Target, a tryptophan synthase beta chain-like PALP domain-containing protein from Bacteroidota: MSSLNSKSLKKGIICSSASNHAQGVAYACNKLNVKGIIYMPITTPLQKIDQVNYFGKKSIEIILTGNTYDGAQQAAMAHSIESNIEFINPFDDLKVIEGPATVGM

Starting design, a 91-residue minibinder: DSSSAKAAALAFMEKVKERLEKLMESGNPEDLMAFLDEMMESPEFQKFMDYYEENEEELEEFMAKNPSYEMIHALIIAGVFLRRLEARLAQ

The predicted pose of the binder on its target:
């Protein structure tokens, strides 16, 4: 076990999403056989949940919590810190993007 | 630089969007996943991802204004995550 020298992807990754990036994360997790824990607000449409499961197959777990995207993100970040699992948010990693103005507006 | 790179990127996005729509309509998950696996590793997609990374703000704004590109946006995120995760796994 050489994972001791970095935050290991063997524990998987955690993300939060109320947008379409959850599907991309799910696909990548399945492709690379990396566990993905995806937090979404409880208001997430079933069709979105089904799409994320469709791409993620058995590599992902969806956790529904929070009444808003911000609540789901807070829970995801807390889980990441407590369990030492890397939290990934594509918007932060890709670049500072004119944010999720369409979410929570 | 010329606007031909932008036109090529938009044409690529449109072509892939139409292909994905057909595959989703057919309902054969093996065909969809095989297409995704081949496309995500193709030189054409890698060139598109290079363009995206250099023109991120413009393309993100375009896709935000055009909801029909939601599937392509998800594929772009998959491309970003694949590149990032592969680098982490290789160290």
């Amino acid at each position: 076990m050489s994972s001791l020298n970095s935050k290991s992807l063997k524990k998987g990754i955690i993300c939060s999403s109320a947008s379409n990036h959850a599907q991309g994360v799910a696909y990548a997790c399945n492709k690379l056989n990396v566990k993905g824990i995806i937090y979404m607000p409880i208001t997430t449409p079933l069709q979105k949940i089904d799409q994320v499961n469709y791409f993620g197959k058995k590599s992902i777990e969806i956790i529904l919590t929070g009444n808003t995207y911000d609540g789901a993100q807070q829970a995801a970040m807390a889980h990441s810190i407590e369990s030492n699992i890397e939290f990934i948010n594509p918007f932060d990693d890709l670049k500072v993007i004119e944010g999720p103005a369409t979410v929570g507006m | 630089d010329s606007s031909s790179a932008k036109a090529a990127a938009l044409a690529f996005m449109e072509k892939v969007k139409e292909r994905l729509e057909k595959l989703m309509e057919s309902g054969n998950p093996e065909d969809l996943m095989a297409f995704l696996d081949e496309m995500m590793e193709s030189p054409e997609f890698q060139k598109f991802m290079d363009y995206y990374e250099e023109n991120e703000e413009e393309l993100e704004e375009f896709m935000a204004k055009n909801p029909s590109y939601e599937m392509i946006h998800a594929l772009i995120i998959a491309g970003v995550f694949l590149r990032r995760l592969e680098a982490r796994l290789a160290q």

The site centers on a target helix bearing H21, G24, Y27, A28, K31 and L32, flanked by target Y54 and F55 on one side and L9, I88 and P90 on the other. Binder helix 4 runs along this central helix, helix 2 meets the aromatic residues, and helix 3 reaches the loop around target K95. All structures and binding effects described here are computed, and none is measured. Each variant is compared with the baseline, the best design up to that point.

## Variant 1: E57M

Binder E57, in helix 3, has no stable contact with the target. The binder with E57M is predicted to be comparable to the baseline. Methionine also finds no partner, which probably explains why losing the charge matters little. The mutation is not kept.

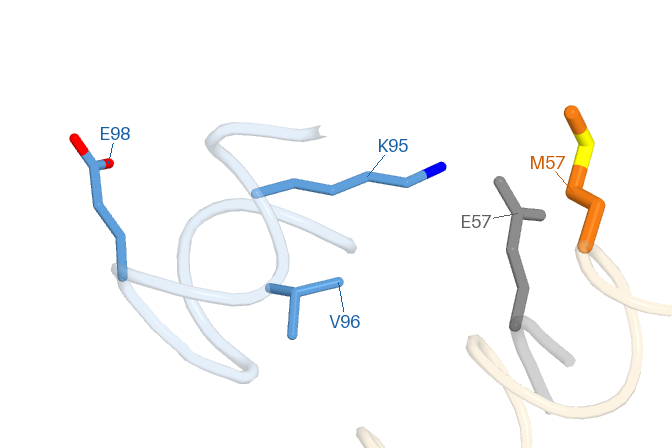
E57M near target K95, V96 and E98, with the old side chain gray, the new one orange and target residues blue. Here and below, any dashes link polar atoms that lie close in one sampled model; the text counts only contacts that most of the models share.

## Variant 2: R84H and R88N

In helix 4, binder R84 lies against target I88, while R88 touches target L9 and forms a salt bridge with target E86. The R84H/R88N variant is predicted to associate less readily than the baseline and is dropped. H84 only grazes target L4, and N88 meets target L4 and makes a backbone hydrogen bond with target S6. The shorter side chains may give up more than they gain, though their effects cannot be separated.

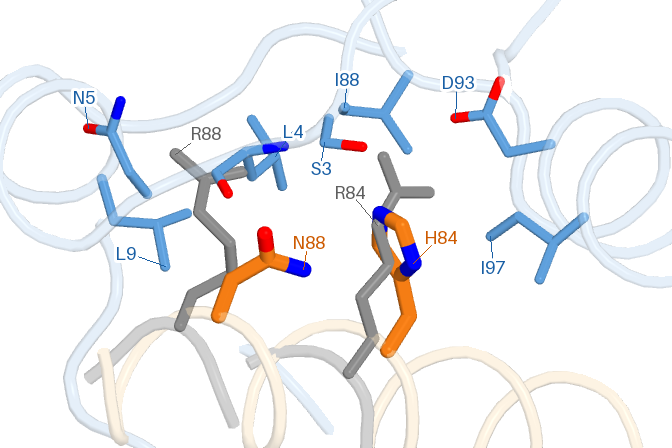
R84H and R88N with target L4, N5, L9 and I88.

## Variant 3: L82R and E86D

Binder L82 contacts target A28, K31 and L32, and binder E86, a turn further along helix 4, also touches target L32. With L82R and E86D, affinity is expected to decrease, so neither is kept. R82 retains only target L32, which D86 scarcely reaches, and binder E41 loses its salt bridge to target K31. Arginine plausibly fits poorly on a nonpolar patch beside a lysine, but either mutation could be responsible.

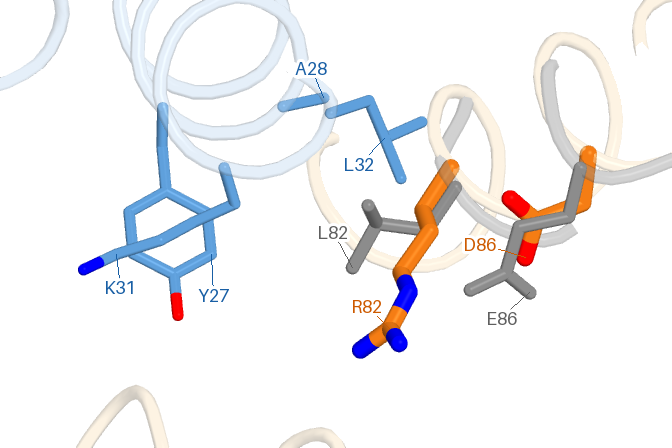
L82R and E86D with target Y27, A28, K31 and L32.

## Variant 4: L32F

Binder L32, in helix 2, rests against target Y54. Bearing L32F, the binder has about the same predicted binding strength, and the baseline stands. The ring contacts target F55 instead, apparently an even trade of aromatic partners, despite added contacts along helix 4.

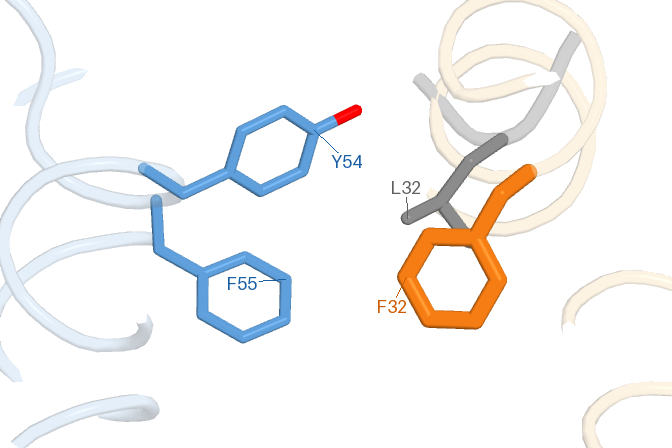
L32F with target Y54 and F55.

## Variant 5: L36V and D37W

In helix 2, binder L36 touches target Y27 and F55, and D37 hydrogen-bonds to that tyrosine. The binder with L36V and D37W is a weaker predicted hit and is set aside. V36 reaches only target F55, while W37 lies against target Y27 and K31 without the hydrogen bond. Binder M33 also loses the tyrosine, so a looser hold on this ring may be the cost.

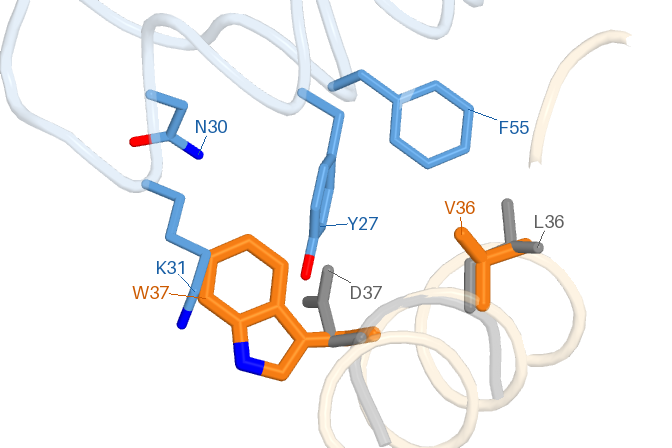
L36V and D37W with target Y27, N30, K31 and F55, the old binder overlaid on the new pose.

## Variant 6: V80F and L82V

In helix 4, binder V80 has no lasting target contact, whereas L82 meets target A28, K31 and L32. The V80F/L82V variant is predicted to associate more readily and becomes the baseline. F80 reaches target L94, and V82 keeps target A28 and K31. The ring may bury more nonpolar surface, or valine may fit better against the central helix; neither mutation is tested alone.

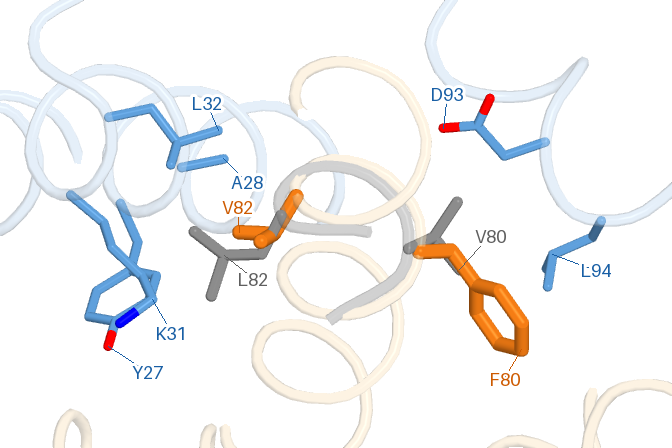
V80F and L82V with target A28, K31, L32 and L94.

## Variant 7: Y52F and E70K

Binder Y52, in helix 3, touches target L94, and E70, in helix 4, contacts target N20 and pairs with target K48. With Y52F and E70K, affinity is expected to stay about level, and neither is adopted. F52 keeps the leucine contact, while K70 disengages. The salt bridge may be dispensable, or new helix 2 contacts with target Y54, F55 and K57 may offset its loss.

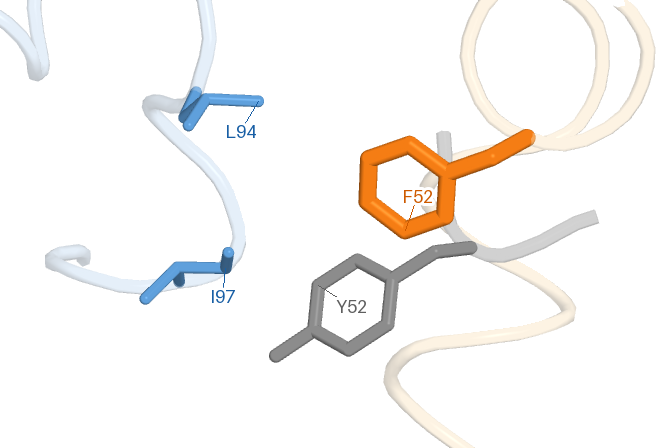
Y52F with target L94 and I97.

## Variant 8: D37E and E60S

Binder D37 hydrogen-bonds to target Y27, and E60, in helix 3, brushes target L94. Carrying D37E and E60S, the binder is predicted to bind less strongly, and the pair is discarded. E37 touches the tyrosine without bonding to it, binder L36 loses that ring, and S60 has no stable partner. Disturbance around target Y27 is again a possible cause.

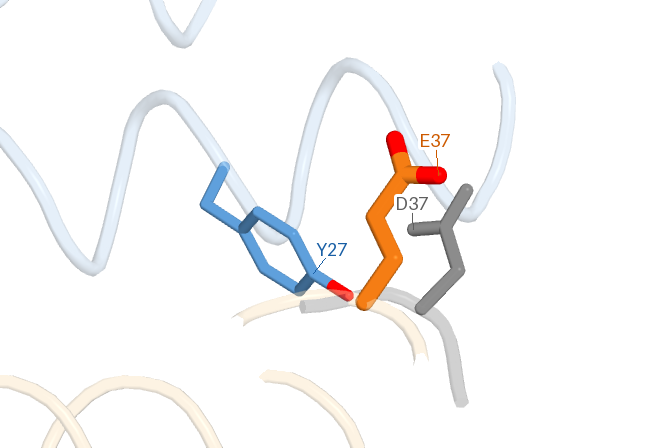
D37E with target Y27.

## Variant 9: L36F

Binder L36 sits against target Y27 and F55. The binder with L36F is a stronger predicted hit and becomes the baseline. F36 keeps both partners, and its larger ring probably fills this aromatic patch better. Nearby, binder L32 gains target F55, and D37 adds packing and a backbone hydrogen bond to target Y27. The gain comes despite loss of the salt bridge from binder E41 to target K31.

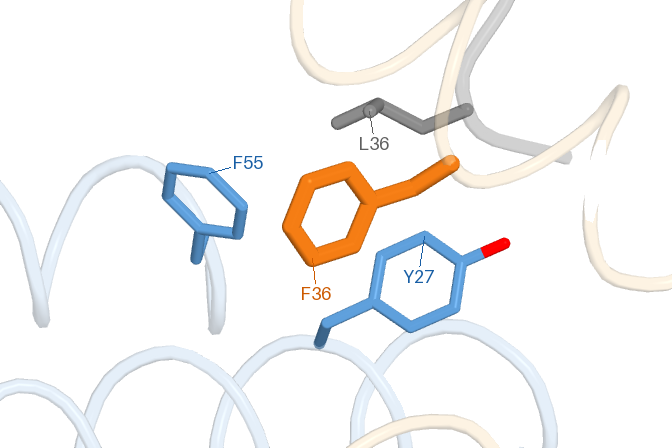
L36F with target Y27 and F55.

## Variant 10: R84L

Binder R84 contacts target I88 and now hydrogen-bonds to the backbone of target N89. In the model, the R84L variant associates about as readily as the baseline, and it is not retained. Leucine preserves the isoleucine contact without the hydrogen bond, suggesting that arginine serves here mainly through its nonpolar stem.

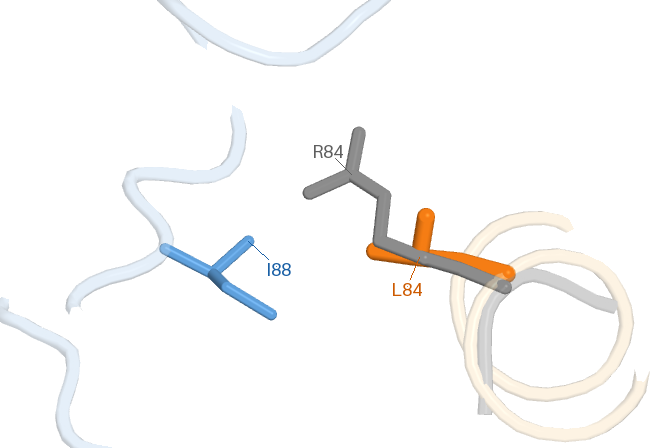
R84L with target I88, the old binder overlaid on the new pose.

## Variant 11: E56K

Binder E56, in helix 3, makes only glancing contact with target F91. With E56K, computed affinity changes little, so glutamate stays. Lysine lies along target L94 and K95 and hydrogen-bonds to the backbone of target D93. The contacts do not explain why these additions bring no benefit.

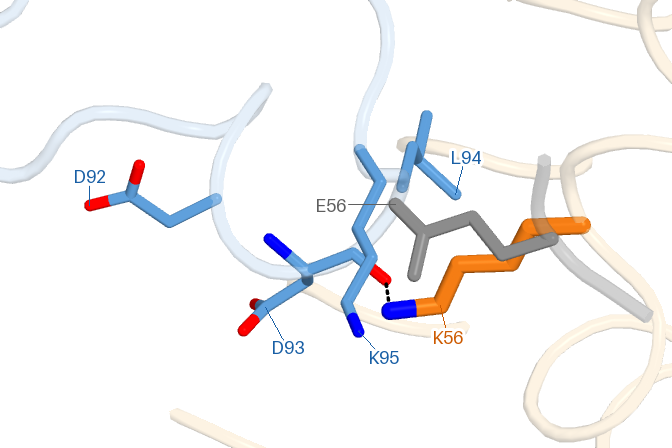
E56K with target D92, D93, L94 and K95, the old binder overlaid on the new pose.

## Variant 12: D37E

Binder D37 now holds target Y27 through packing and hydrogen bonds. Bearing D37E alone, the binder has essentially unchanged predicted strength, and aspartate is retained. E37 hydrogen-bonds to the tyrosine and forms a salt bridge with target K31. Keeping that hydrogen bond may distinguish this result from variant 8, although that variant also carries E60S and lacks F36.

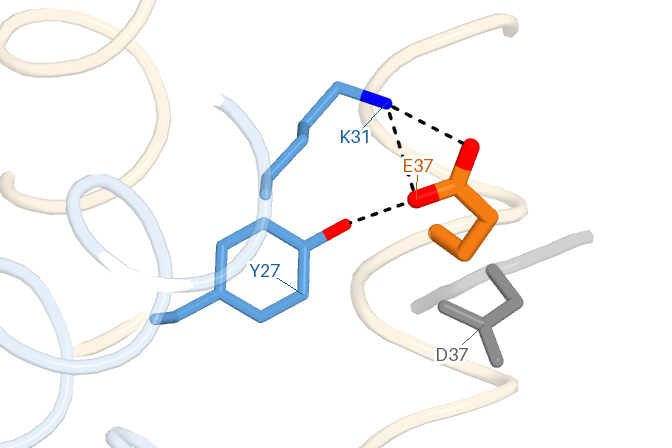
D37E with target Y27 and K31.

## Variant 13: E60Q

Binder E60 only skims target F91 in this baseline. The binder with E60Q is a comparable predicted hit and is not carried forward. Glutamine meets target I97, a peripheral contact that seems to contribute little.

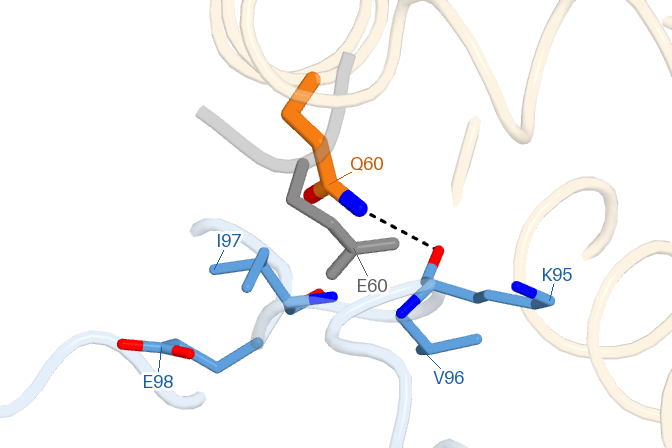
E60Q with target K95, V96, I97 and E98, the old binder overlaid on the new pose.

## Variant 14: E86D

Binder E86 leans on target L32. The E86D variant is predicted to associate less readily and is rejected. Aspartate still touches the leucine, but binder R84 loses target I88. Since the charge is the same, side-chain length probably matters, and E86D may account for part of the decline in variant 3.

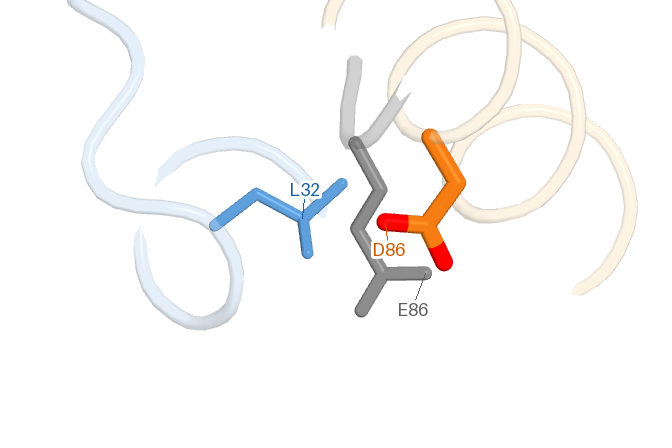
E86D with target L32.

## Variant 15: R88A

Near the end of helix 4, binder R88 touches target L9, pairs with target E86 and hydrogen-bonds to the backbone of target N5. With R88A, affinity is expected to increase, and this variant becomes the baseline. A88 nestles among target L4, N5 and L9, its backbone hydrogen-bonds to that of target S6, and binder Q91 gains target N5. A small side chain probably lets the target's N-terminal segment settle closer, outweighing the lost salt bridge. N88 makes the same backbone bond in variant 2, so that bond does not guarantee a gain.

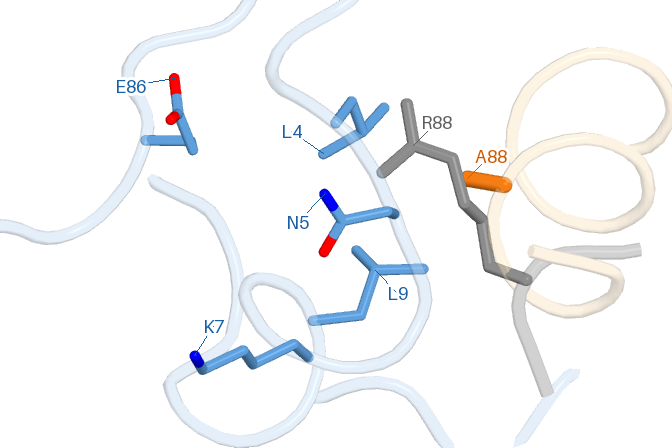
R88A with target L4, N5, K7, L9 and E86.

## Variant 16: H73G

Binder H73, in helix 4, sits against target H21. Bearing H73G, the binder is modelled to bind with similar strength, and histidine stays. Glycine hardly reaches target H21, which suggests that the contact between the rings adds little.

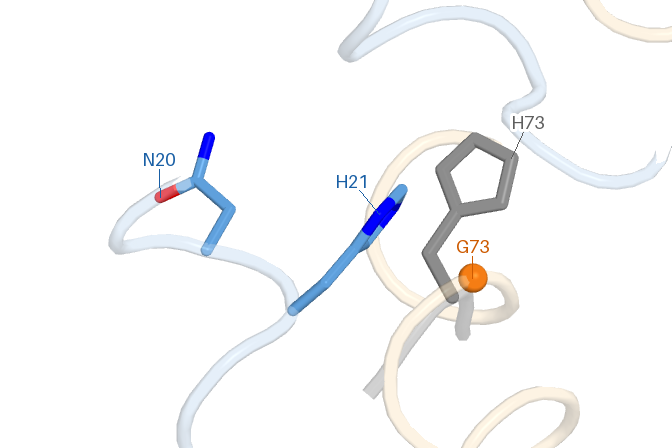
H73G with target N20 and H21.

## Variant 17: E60Q

Binder E60 has no persistent target contact in the baseline containing A88. The binder with E60Q is again predicted to be comparable and is not kept. Glutamine just brushes target K95, consistent with a marginal position, and a new hydrogen bond from binder H73 to target H21 brings no evident advantage.

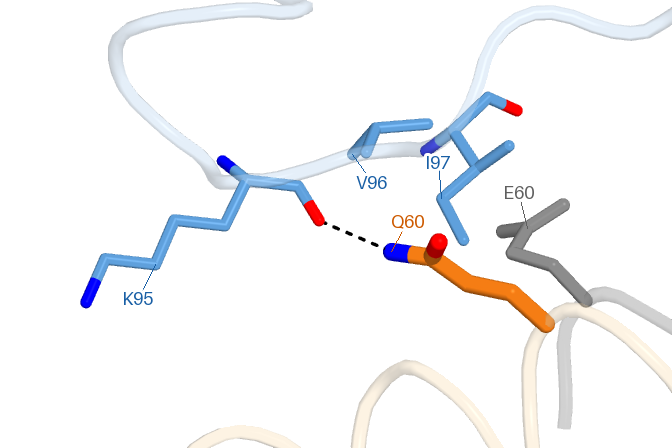
E60Q with target K95, V96 and I97.

## Variant 18: M63L and H73G

Binder M63, in helix 3, lacks a regular target partner, while H73 touches target H21. The M63L/H73G variant is predicted to associate about as readily as the baseline, which stands. Neither new residue engages the target steadily, supporting the inference that the histidine contact is dispensable.

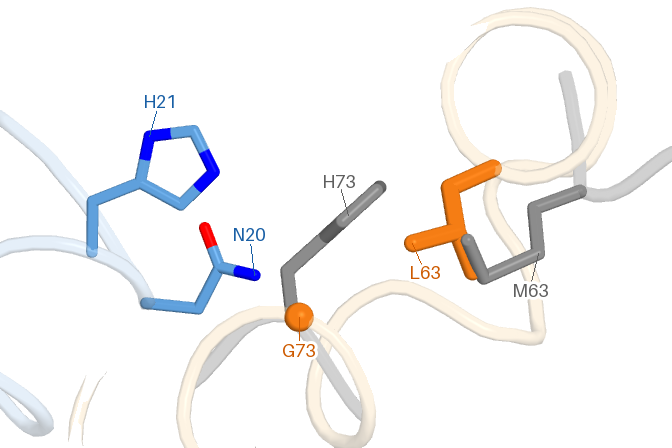
M63L and H73G with target N20 and H21.

## Variant 19: F36Y

Binder F36 contacts target Y27 and F55. With F36Y, affinity is expected to hold roughly steady, and phenylalanine is retained. Tyrosine keeps both partners and adds a hydrogen bond to target Q23. That bond may only repay the cost of removing water from the hydroxyl, leaving the ring as the useful feature.

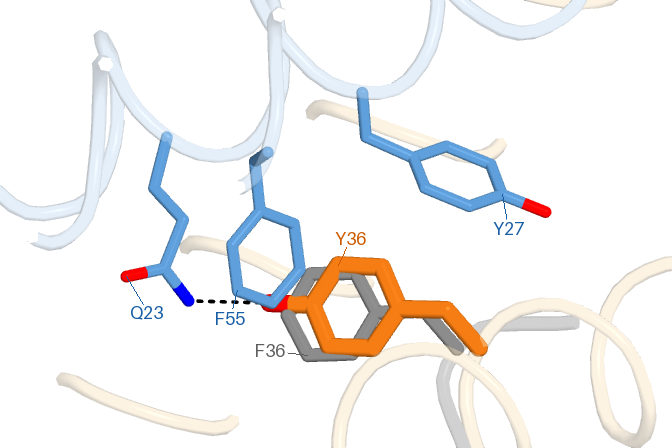
F36Y with target Q23, Y27 and F55.

## The final design

The best design is variant 15, which carries L36F, V80F, L82V and R88A: DSSSAKAAALAFMEKVKERLEKLMESGNPEDLMAFFDEMMESPEFQKFMDYYEENEEELEEFMAKNPSYEMIHALIIAGFFVRRLEAALAQ

It is predicted to bind far better than the starting design, and its interface is modelled with confidence.

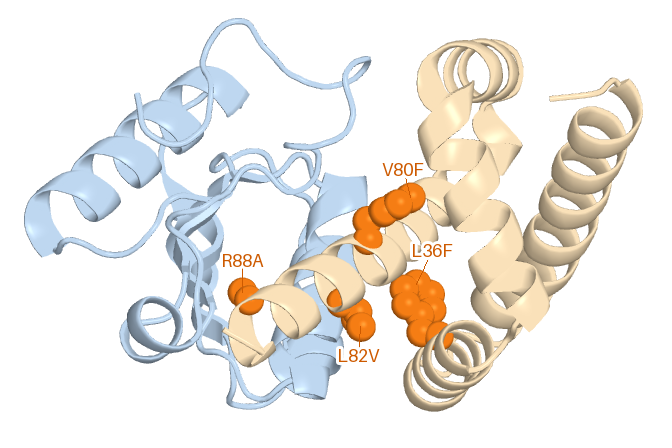
The final complex, with the target pale blue, the binder pale orange and side chains that differ from the start as orange spheres.

## What the target wants from a binder

The predictions favor a largely nonpolar face on binder helix 4. I77, A78, F81, L85 and L89 cover the target's central helix and the adjoining L9, I88 and P90, although none of these binder positions is varied. Binder F80 and V82 are favored as a pair, with only V82 in steady contact in the final model. Alanine is preferred at binder position 88, against the target's N-terminal segment, and glutamate at 86. Position 84 accepts arginine or leucine, both of which reach target I88.

On helix 2, the predictions favor phenylalanine or tyrosine at position 36, against target Y27 and F55, and an acidic residue at 37 that hydrogen-bonds to that tyrosine. Binder M33 and M40 complete this patch. Single mutations at binder positions 56, 57, 60 and 73 make little difference, and added polar contacts do not reliably raise predicted affinity.

The predictions argue against shortening binder E86 to aspartate, alone or with L82R, and against the pairs R84H/R88N, L36V/D37W and D37E/E60S. The last two both remove the hydrogen bond to target Y27 and take position 36 off that ring, a combination best avoided.